The target is a bacterial aldose epimerase.

Target sequence: MSRVTITIASDRVSADVAVDDGGRLAQLTVDGVELLVDDASAPPTGWGAYPMVPWAGRIRHGRFSFDGVEYRLPINFDHHAIHGVGFVLPWDVDDGSGDHLDLRLDLPSDERWPFGGVATQRFRVDDLGLTTELTVLAGDRAFPVSFGWHPWFRKPERLDFRPTAMYRRHDGVAADDLVPPPPPPWDDCFVNHEPVGLRIDGVELELTSSCDHWVVYDERTYATCVEPQTGPPDAFNIAVRRLEPGASMSAWYRIAVEPPA

Starting nanobody, numbered sequentially along the chain: EVQLVESGGGVVQPGGSLRLSCAASGFTLSKYFMYWYRQAAGIERELIASITRPGRTKYVDSVKGRFTISRDNSENTMYLQMNSLRAEDTGLYYCARISPSERVNDEEFLYWGQGTLVTVSS

Here is the predicted structure of the unmutated complex.
């Protein structure tokens, strides 16, 4: 079974980008150690590190109001609309070299997403890790926006994550109140401004982002997801962020690795 | 606001020693990967030493065995002990961490102090 990927790399770090499979990282390899779940038989939600754009997490029943208009997004996960459109669409390559890759997606103007717009991804690799930036640009219509990343890390030996606040969960979707976090395991959205530490097969990682919302999903025995995002799940209903016509919003995410010996 | 302030540089003879300090404010230093870089005149900054969050240290070959990175969490300060100094160690020494979110641009994901000058001359 073959998947078309574009590889960008430094001497130590290699990132395989599956542009036709949601513009996702299919794999990230550091010193020969693979960090991500890359099961080609998994559904689009279950492998690699994919962008969630132009919304992250579940929108309750796919419904929201914006500027006095009610909208319905397609139901694609239980009773909700999950993770935007970007993770299931092919992305175009705008630019690239051996160590960087720029991708673009024209967002639809149809029942999947009525507003149009453009999403871009920038990937950069060096011997200290991988950095990615996700940007959403509005066209001639304002719209609500949230976005982020869903990396399926192979189960780490250690997760160093000490959040101070968590969104209460109701019916798989965030409520609009914050509570102290219970002990893991989690499938929950947290407020967090500090690095998250992981150790996978002897590789020490530091995860950082411009985002202050993080979903951590560690209920699976084979994987842990650590998902920086611009707002909570169901943001279109509980924490609306508006993008004006012609405006853009960006965020970045860095997976840093310890330097070579 | 995040700040890094290097100190302890100076003029030293070959074979001598210096201890550099990197005082951090606006964040807890021990929660971040921290780095030492140096820059000789006319070349790019080069990584020389690092310390991870759990405390594992690494060094480039040119300084291994001569330089030691450490930190004092009660003082929120990182150190670089430099022994057996050589003329090629002359340069401006910086500490660094990942950039704060409000200061990221396309090509700079590290945030730097202002540096401290080390001159090794006979």

Every structure and outcome here is a prediction, and none rests on measurement.

## Position 102 in CDR3

What happens on changing binder glutamate 102 to proline, given that the glutamate has no stable contact with the target?

The substitution is predicted to be strongly advantageous, and this variant becomes the parent, the design on which further changes are made. Pro102 rests against target Trp252, while binder Val104 leaves that tryptophan. A proline ring suits an aromatic surface and may also steady the loop.

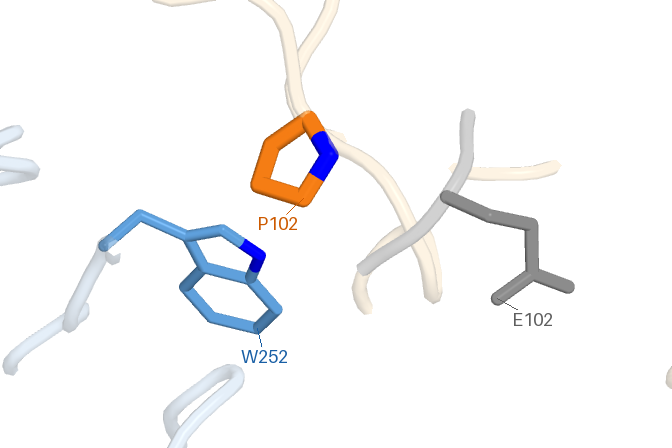
Glutamate 102 to proline beside target Trp252, with the old binder laid onto the new pose; close-ups show the old side chain gray, the new one orange and target residues blue. These views use one predicted model apiece and draw its polar contacts as dashes; the text follows the consensus of the predictions, so the two can differ.

## Position 31 in CDR1

Binder Lys31 lies against target Glu194 and forms a salt bridge with it. How does lysine 31 to leucine fare?

It is predicted to be advantageous and is carried forward. Leu31 gives up the salt bridge but still touches target Glu194 and now meets Arg162. Leucine probably fits the carbon portions of these side chains without bringing a positive charge near the arginine.

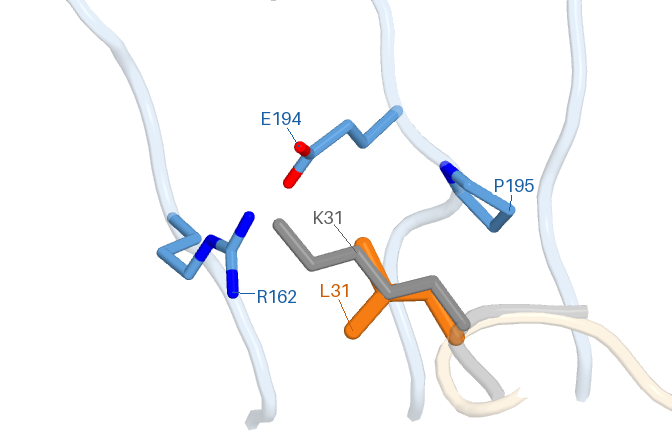
Lysine 31 to leucine, with target Arg162, Glu194 and Pro195.

## Position 99 in CDR3

Binder Ser99 only grazes target Trp252. What comes of serine 99 to tyrosine?

This variant is predicted to be severely damaging, so the parent stays. Tyr99 engages the tryptophan no more than serine does. The contacts, which even increase elsewhere, do not explain the result; the loop may lack room for a large ring.

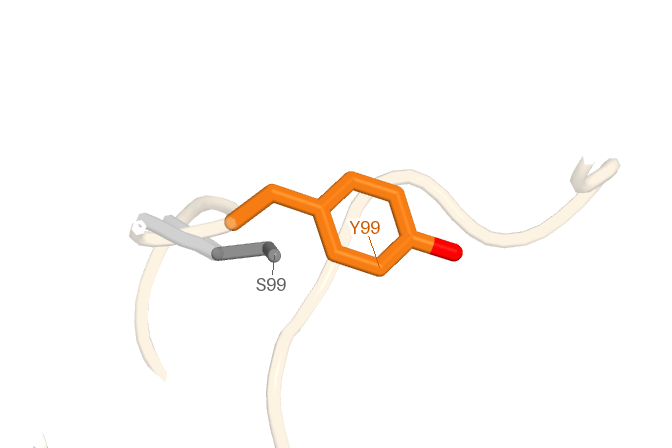
Serine 99 to tyrosine, with no target residue close enough to draw.

## Position 53 in CDR2

Binder Arg53 touches target Asp160 and hydrogen-bonds to the backbone of target Pro195. What does arginine 53 to tyrosine do?

The change is predicted to be strongly damaging, and arginine is kept. Tyr53 touches and hydrogen-bonds to Asp160, but the backbone bond disappears, as does the packing of binder Pro54 against target Arg158 and binder Lys58 against target Glu258. Arginine's reach and positive charge probably suit this spot better.

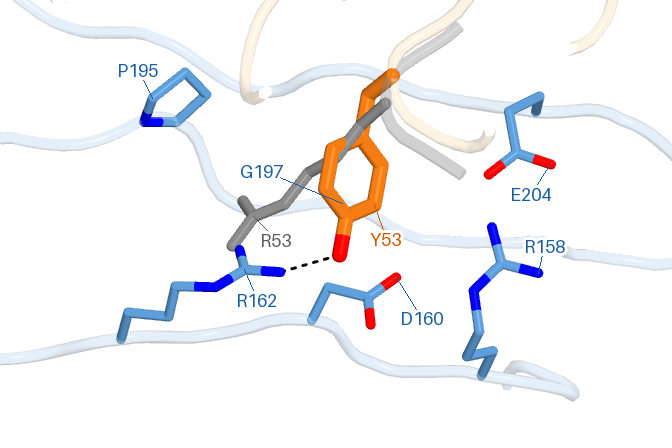
Arginine 53 to tyrosine, with target residues including Asp160, Arg162 and Pro195.

## Position 33 in CDR1

Binder Phe33 sits against target Glu204, Leu205, Glu206, Val257 and Glu258, with a backbone hydrogen bond to Glu206. What is the effect of phenylalanine 33 to threonine?

Threonine is predicted to be severely damaging and is not adopted. The variant cannot be placed reliably on the target, so its contacts are unknown. A small polar side chain probably cannot fill the space the ring occupies along the target's strands.

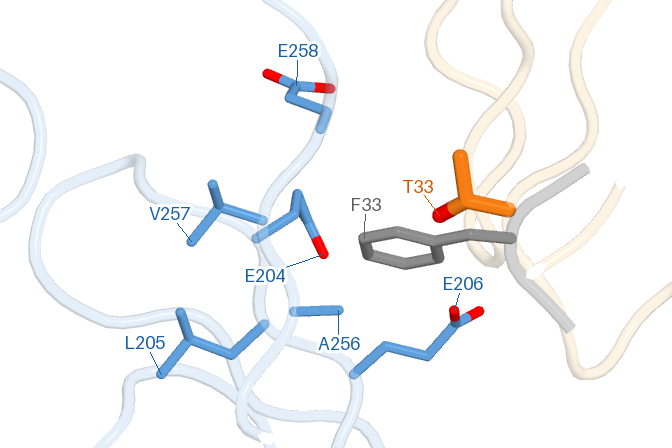
Phenylalanine 33 to threonine, with target Glu204 to Glu206 and Ala256 to Glu258.

## Position 54 in CDR2

In the parent, Pro54 leans on target Arg158. How does proline 54 to tyrosine compare?

It is predicted to be damaging, and proline remains. Tyr54 keeps that contact, adds target Asp160, Gly197 and Glu204, and hydrogen-bonds to the Gly197 backbone. These gains do not account for the outcome. Proline may matter more for the shape it gives CDR2 than for what it touches.

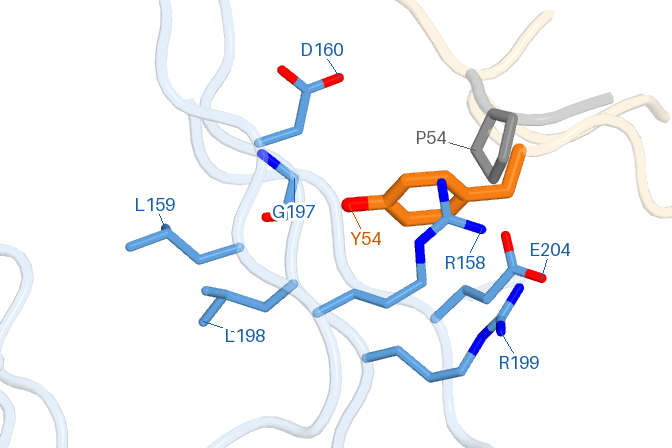
Proline 54 to tyrosine, with target residues including Arg158, Asp160, Gly197 and Glu204.

## Position 105 in CDR3

Binder Asn105 makes only glancing contact with target Arg122 and Arg124. What follows from asparagine 105 to histidine?

The substitution is predicted to be tolerated, with essentially no change, and the parent stands. His105 lies against Arg122 and hydrogen-bonds to it. At the edge of an interface, such a bond may do little more than replace one with water.

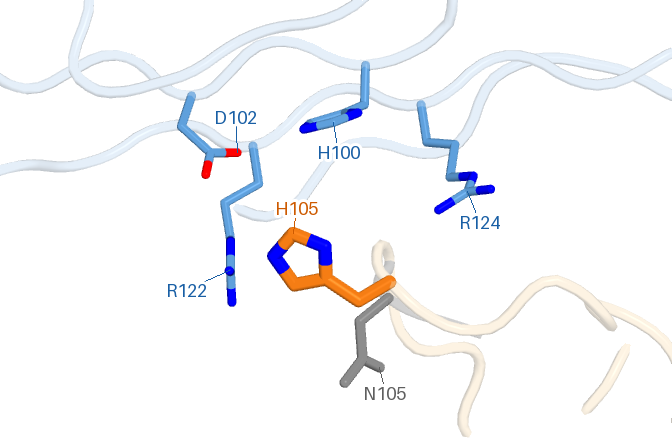
Asparagine 105 to histidine, with target His100, Asp102, Arg122 and Arg124.

## Position 98 in CDR3

What results from changing binder isoleucine 98 to proline, where the isoleucine rests on target Arg254?

This is predicted to be strongly damaging and is set aside. Pro98 loses Arg254 and only brushes target Glu206. Although some contacts form elsewhere, binder Val104 and Phe109 both leave target Thr131. Proline may distort the base of CDR3 while also removing useful hydrophobic bulk.

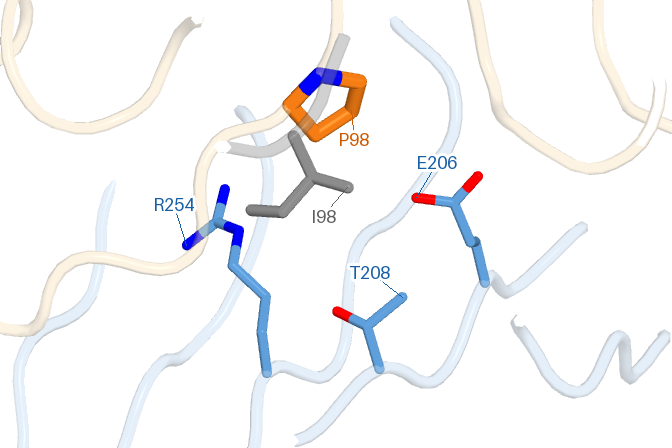
Isoleucine 98 to proline, with target Glu206, Thr208 and Arg254.

## Position 32 in CDR1

Binder Tyr32 lies against target Pro195. How does the design respond to tyrosine 32 to leucine?

Leucine is predicted to be tolerated, leaving the variant about level with the parent, which is retained. Leu32 still meets Pro195 and also touches target Glu206. An aliphatic side chain apparently covers this proline about as well as an aromatic one.

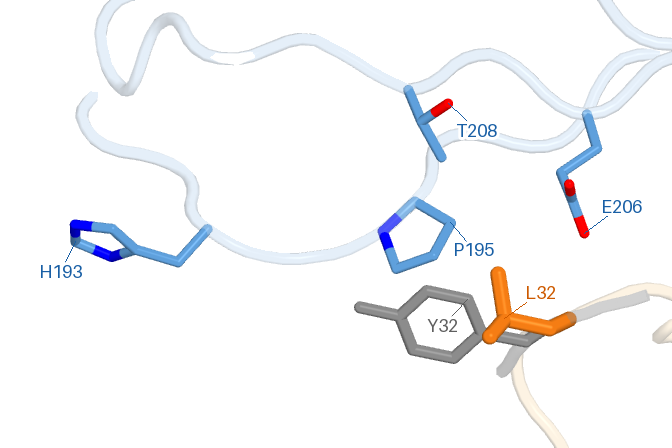
Tyrosine 32 to leucine, with target His193, Pro195, Glu206 and Thr208.

## Aspartate at position 54

Binder Pro54 touches the positively charged target Arg158. What does proline 54 to aspartate bring?

The variant is predicted to be damaging and is dropped. Asp54 forms salt bridges with target Arg158 and Arg199 and a backbone hydrogen bond to target Glu204, but also sits close to that glutamate's negative charge. Repulsion may contribute, yet uncharged tyrosine also falls short, so loss of proline's rigidity is the likelier shared cause.

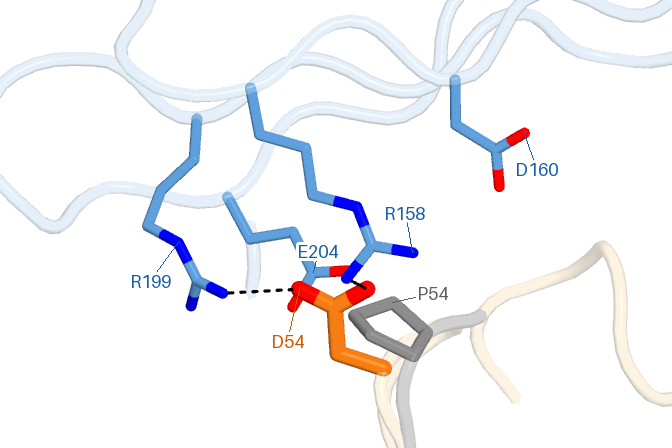
Proline 54 to aspartate, with target Arg158, Asp160, Arg199 and Glu204.

## Position 100 in CDR3

Binder Pro100 scarcely reaches target Trp252. How does proline 100 to leucine turn out?

It is predicted to be damaging, so the parent is unchanged. Leu100 makes the same faint contact, which leaves the difference unexplained. Possibly this proline helps hold CDR3 in shape.

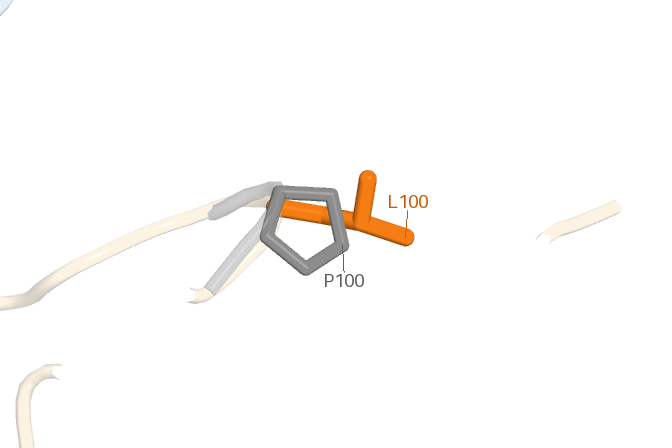
Proline 100 to leucine, with no target residue near enough to show.

## Proline at position 33

Binder Phe33 spans target Glu204 to Glu206, Val257 and Glu258. What about phenylalanine 33 to proline?

Proline here is predicted to be severely damaging, and the parent is kept. No dependable binding arrangement emerges. Proline lacks the amide hydrogen for donating a backbone bond, but threonine has one and also fares badly, which points to the missing aromatic side chain.

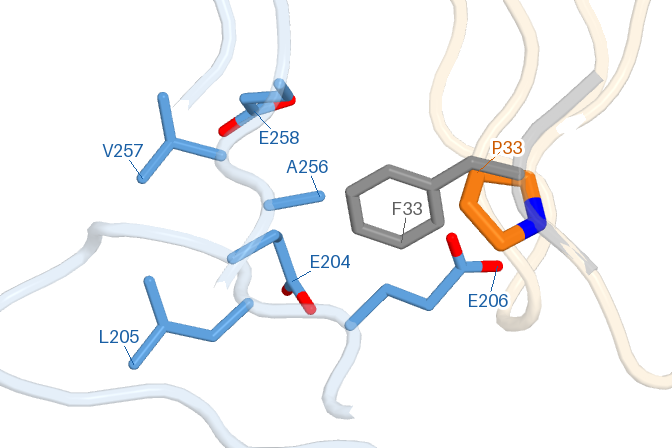
Phenylalanine 33 to proline, laid onto the parent's pose, with target Glu204 to Glu206 and Ala256 to Glu258.

## Asparagine at position 33

The target residues around binder Phe33 include polar glutamates as well as Leu205 and Val257. How does phenylalanine 33 to asparagine perform?

This substitution is predicted to be strongly damaging, and phenylalanine stays. The binder's position on the target is again uncertain. With threonine, proline and asparagine all faring alike, the site appears to need a broad hydrophobic surface despite its charged surroundings.

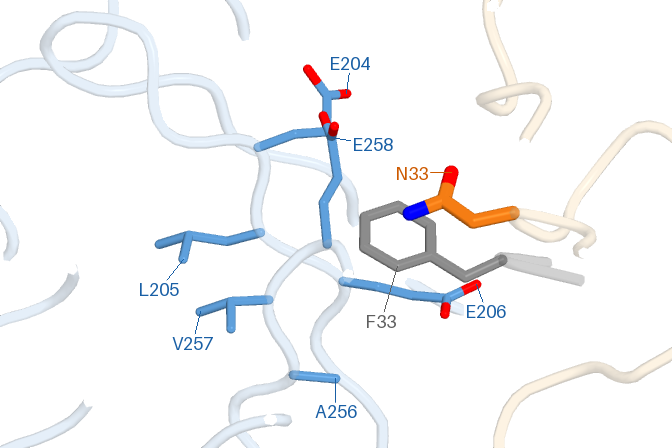
Phenylalanine 33 to asparagine, with target Glu204 to Glu206 and Ala256 to Glu258.

## Position 103 in CDR3

Binder Arg103 has no lasting contact with the target. What is the effect of arginine 103 to phenylalanine?

It is predicted to be advantageous and is carried forward. Phe103 settles against target Arg122, Arg124, Thr131, Thr132, Glu133 and Trp252. Binder Glu107 gains a salt bridge with target Arg122, while binder Val104 leaves target Thr131 and binder Phe109 leaves target Asp126 and Arg254. The flat ring probably covers the strand surface well, where an arginine could be repelled by the target's own arginines.

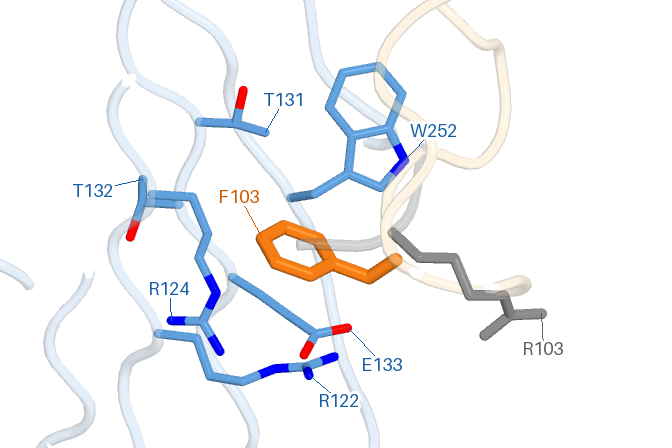
Arginine 103 to phenylalanine, with target Arg122, Arg124, Thr131, Thr132, Glu133 and Trp252.

## What the predictions favor

The best design combines glutamate 102 to proline, lysine 31 to leucine and arginine 103 to phenylalanine. Together they are predicted to be strongly advantageous over the start, and the modelled interface is confident.

Final sequence: EVQLVESGGGVVQPGGSLRLSCAASGFTLSLYFMYWYRQAAGIERELIASITRPGRTKYVDSVKGRFTISRDNSENTMYLQMNSLRAEDTGLYYCARISPSPFVNDEEFLYWGQGTLVTVSS

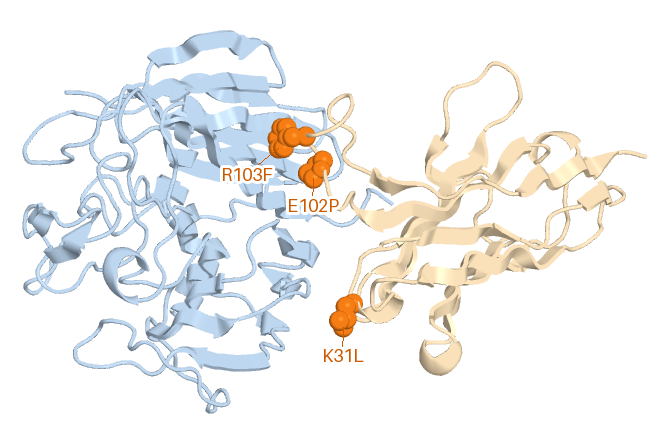
The whole final complex, with the target pale blue, the binder pale orange and side chains that differ from the start as orange spheres.

Although this target site is rich in charges, the predictions favor nonpolar side chains at several binder positions: proline at 102 against target Trp252, phenylalanine at 103 across the neighboring strands, and leucine at 31 by target Arg162 and Glu194. They also favor keeping the binder's aromatic Phe33, hydrophobic Ile98 and long, hydrogen-bonding Arg53, along with Pro54 and Pro100, which probably shape their loops. Binder positions 32 and 105 allow some variation.

The changes to avoid are small side chains at 33, tyrosine at 53 or 99, proline at 98, and replacement of the prolines at 54 and 100. As position 54 shows, extra hydrogen bonds or salt bridges alone do not ensure better predicted binding.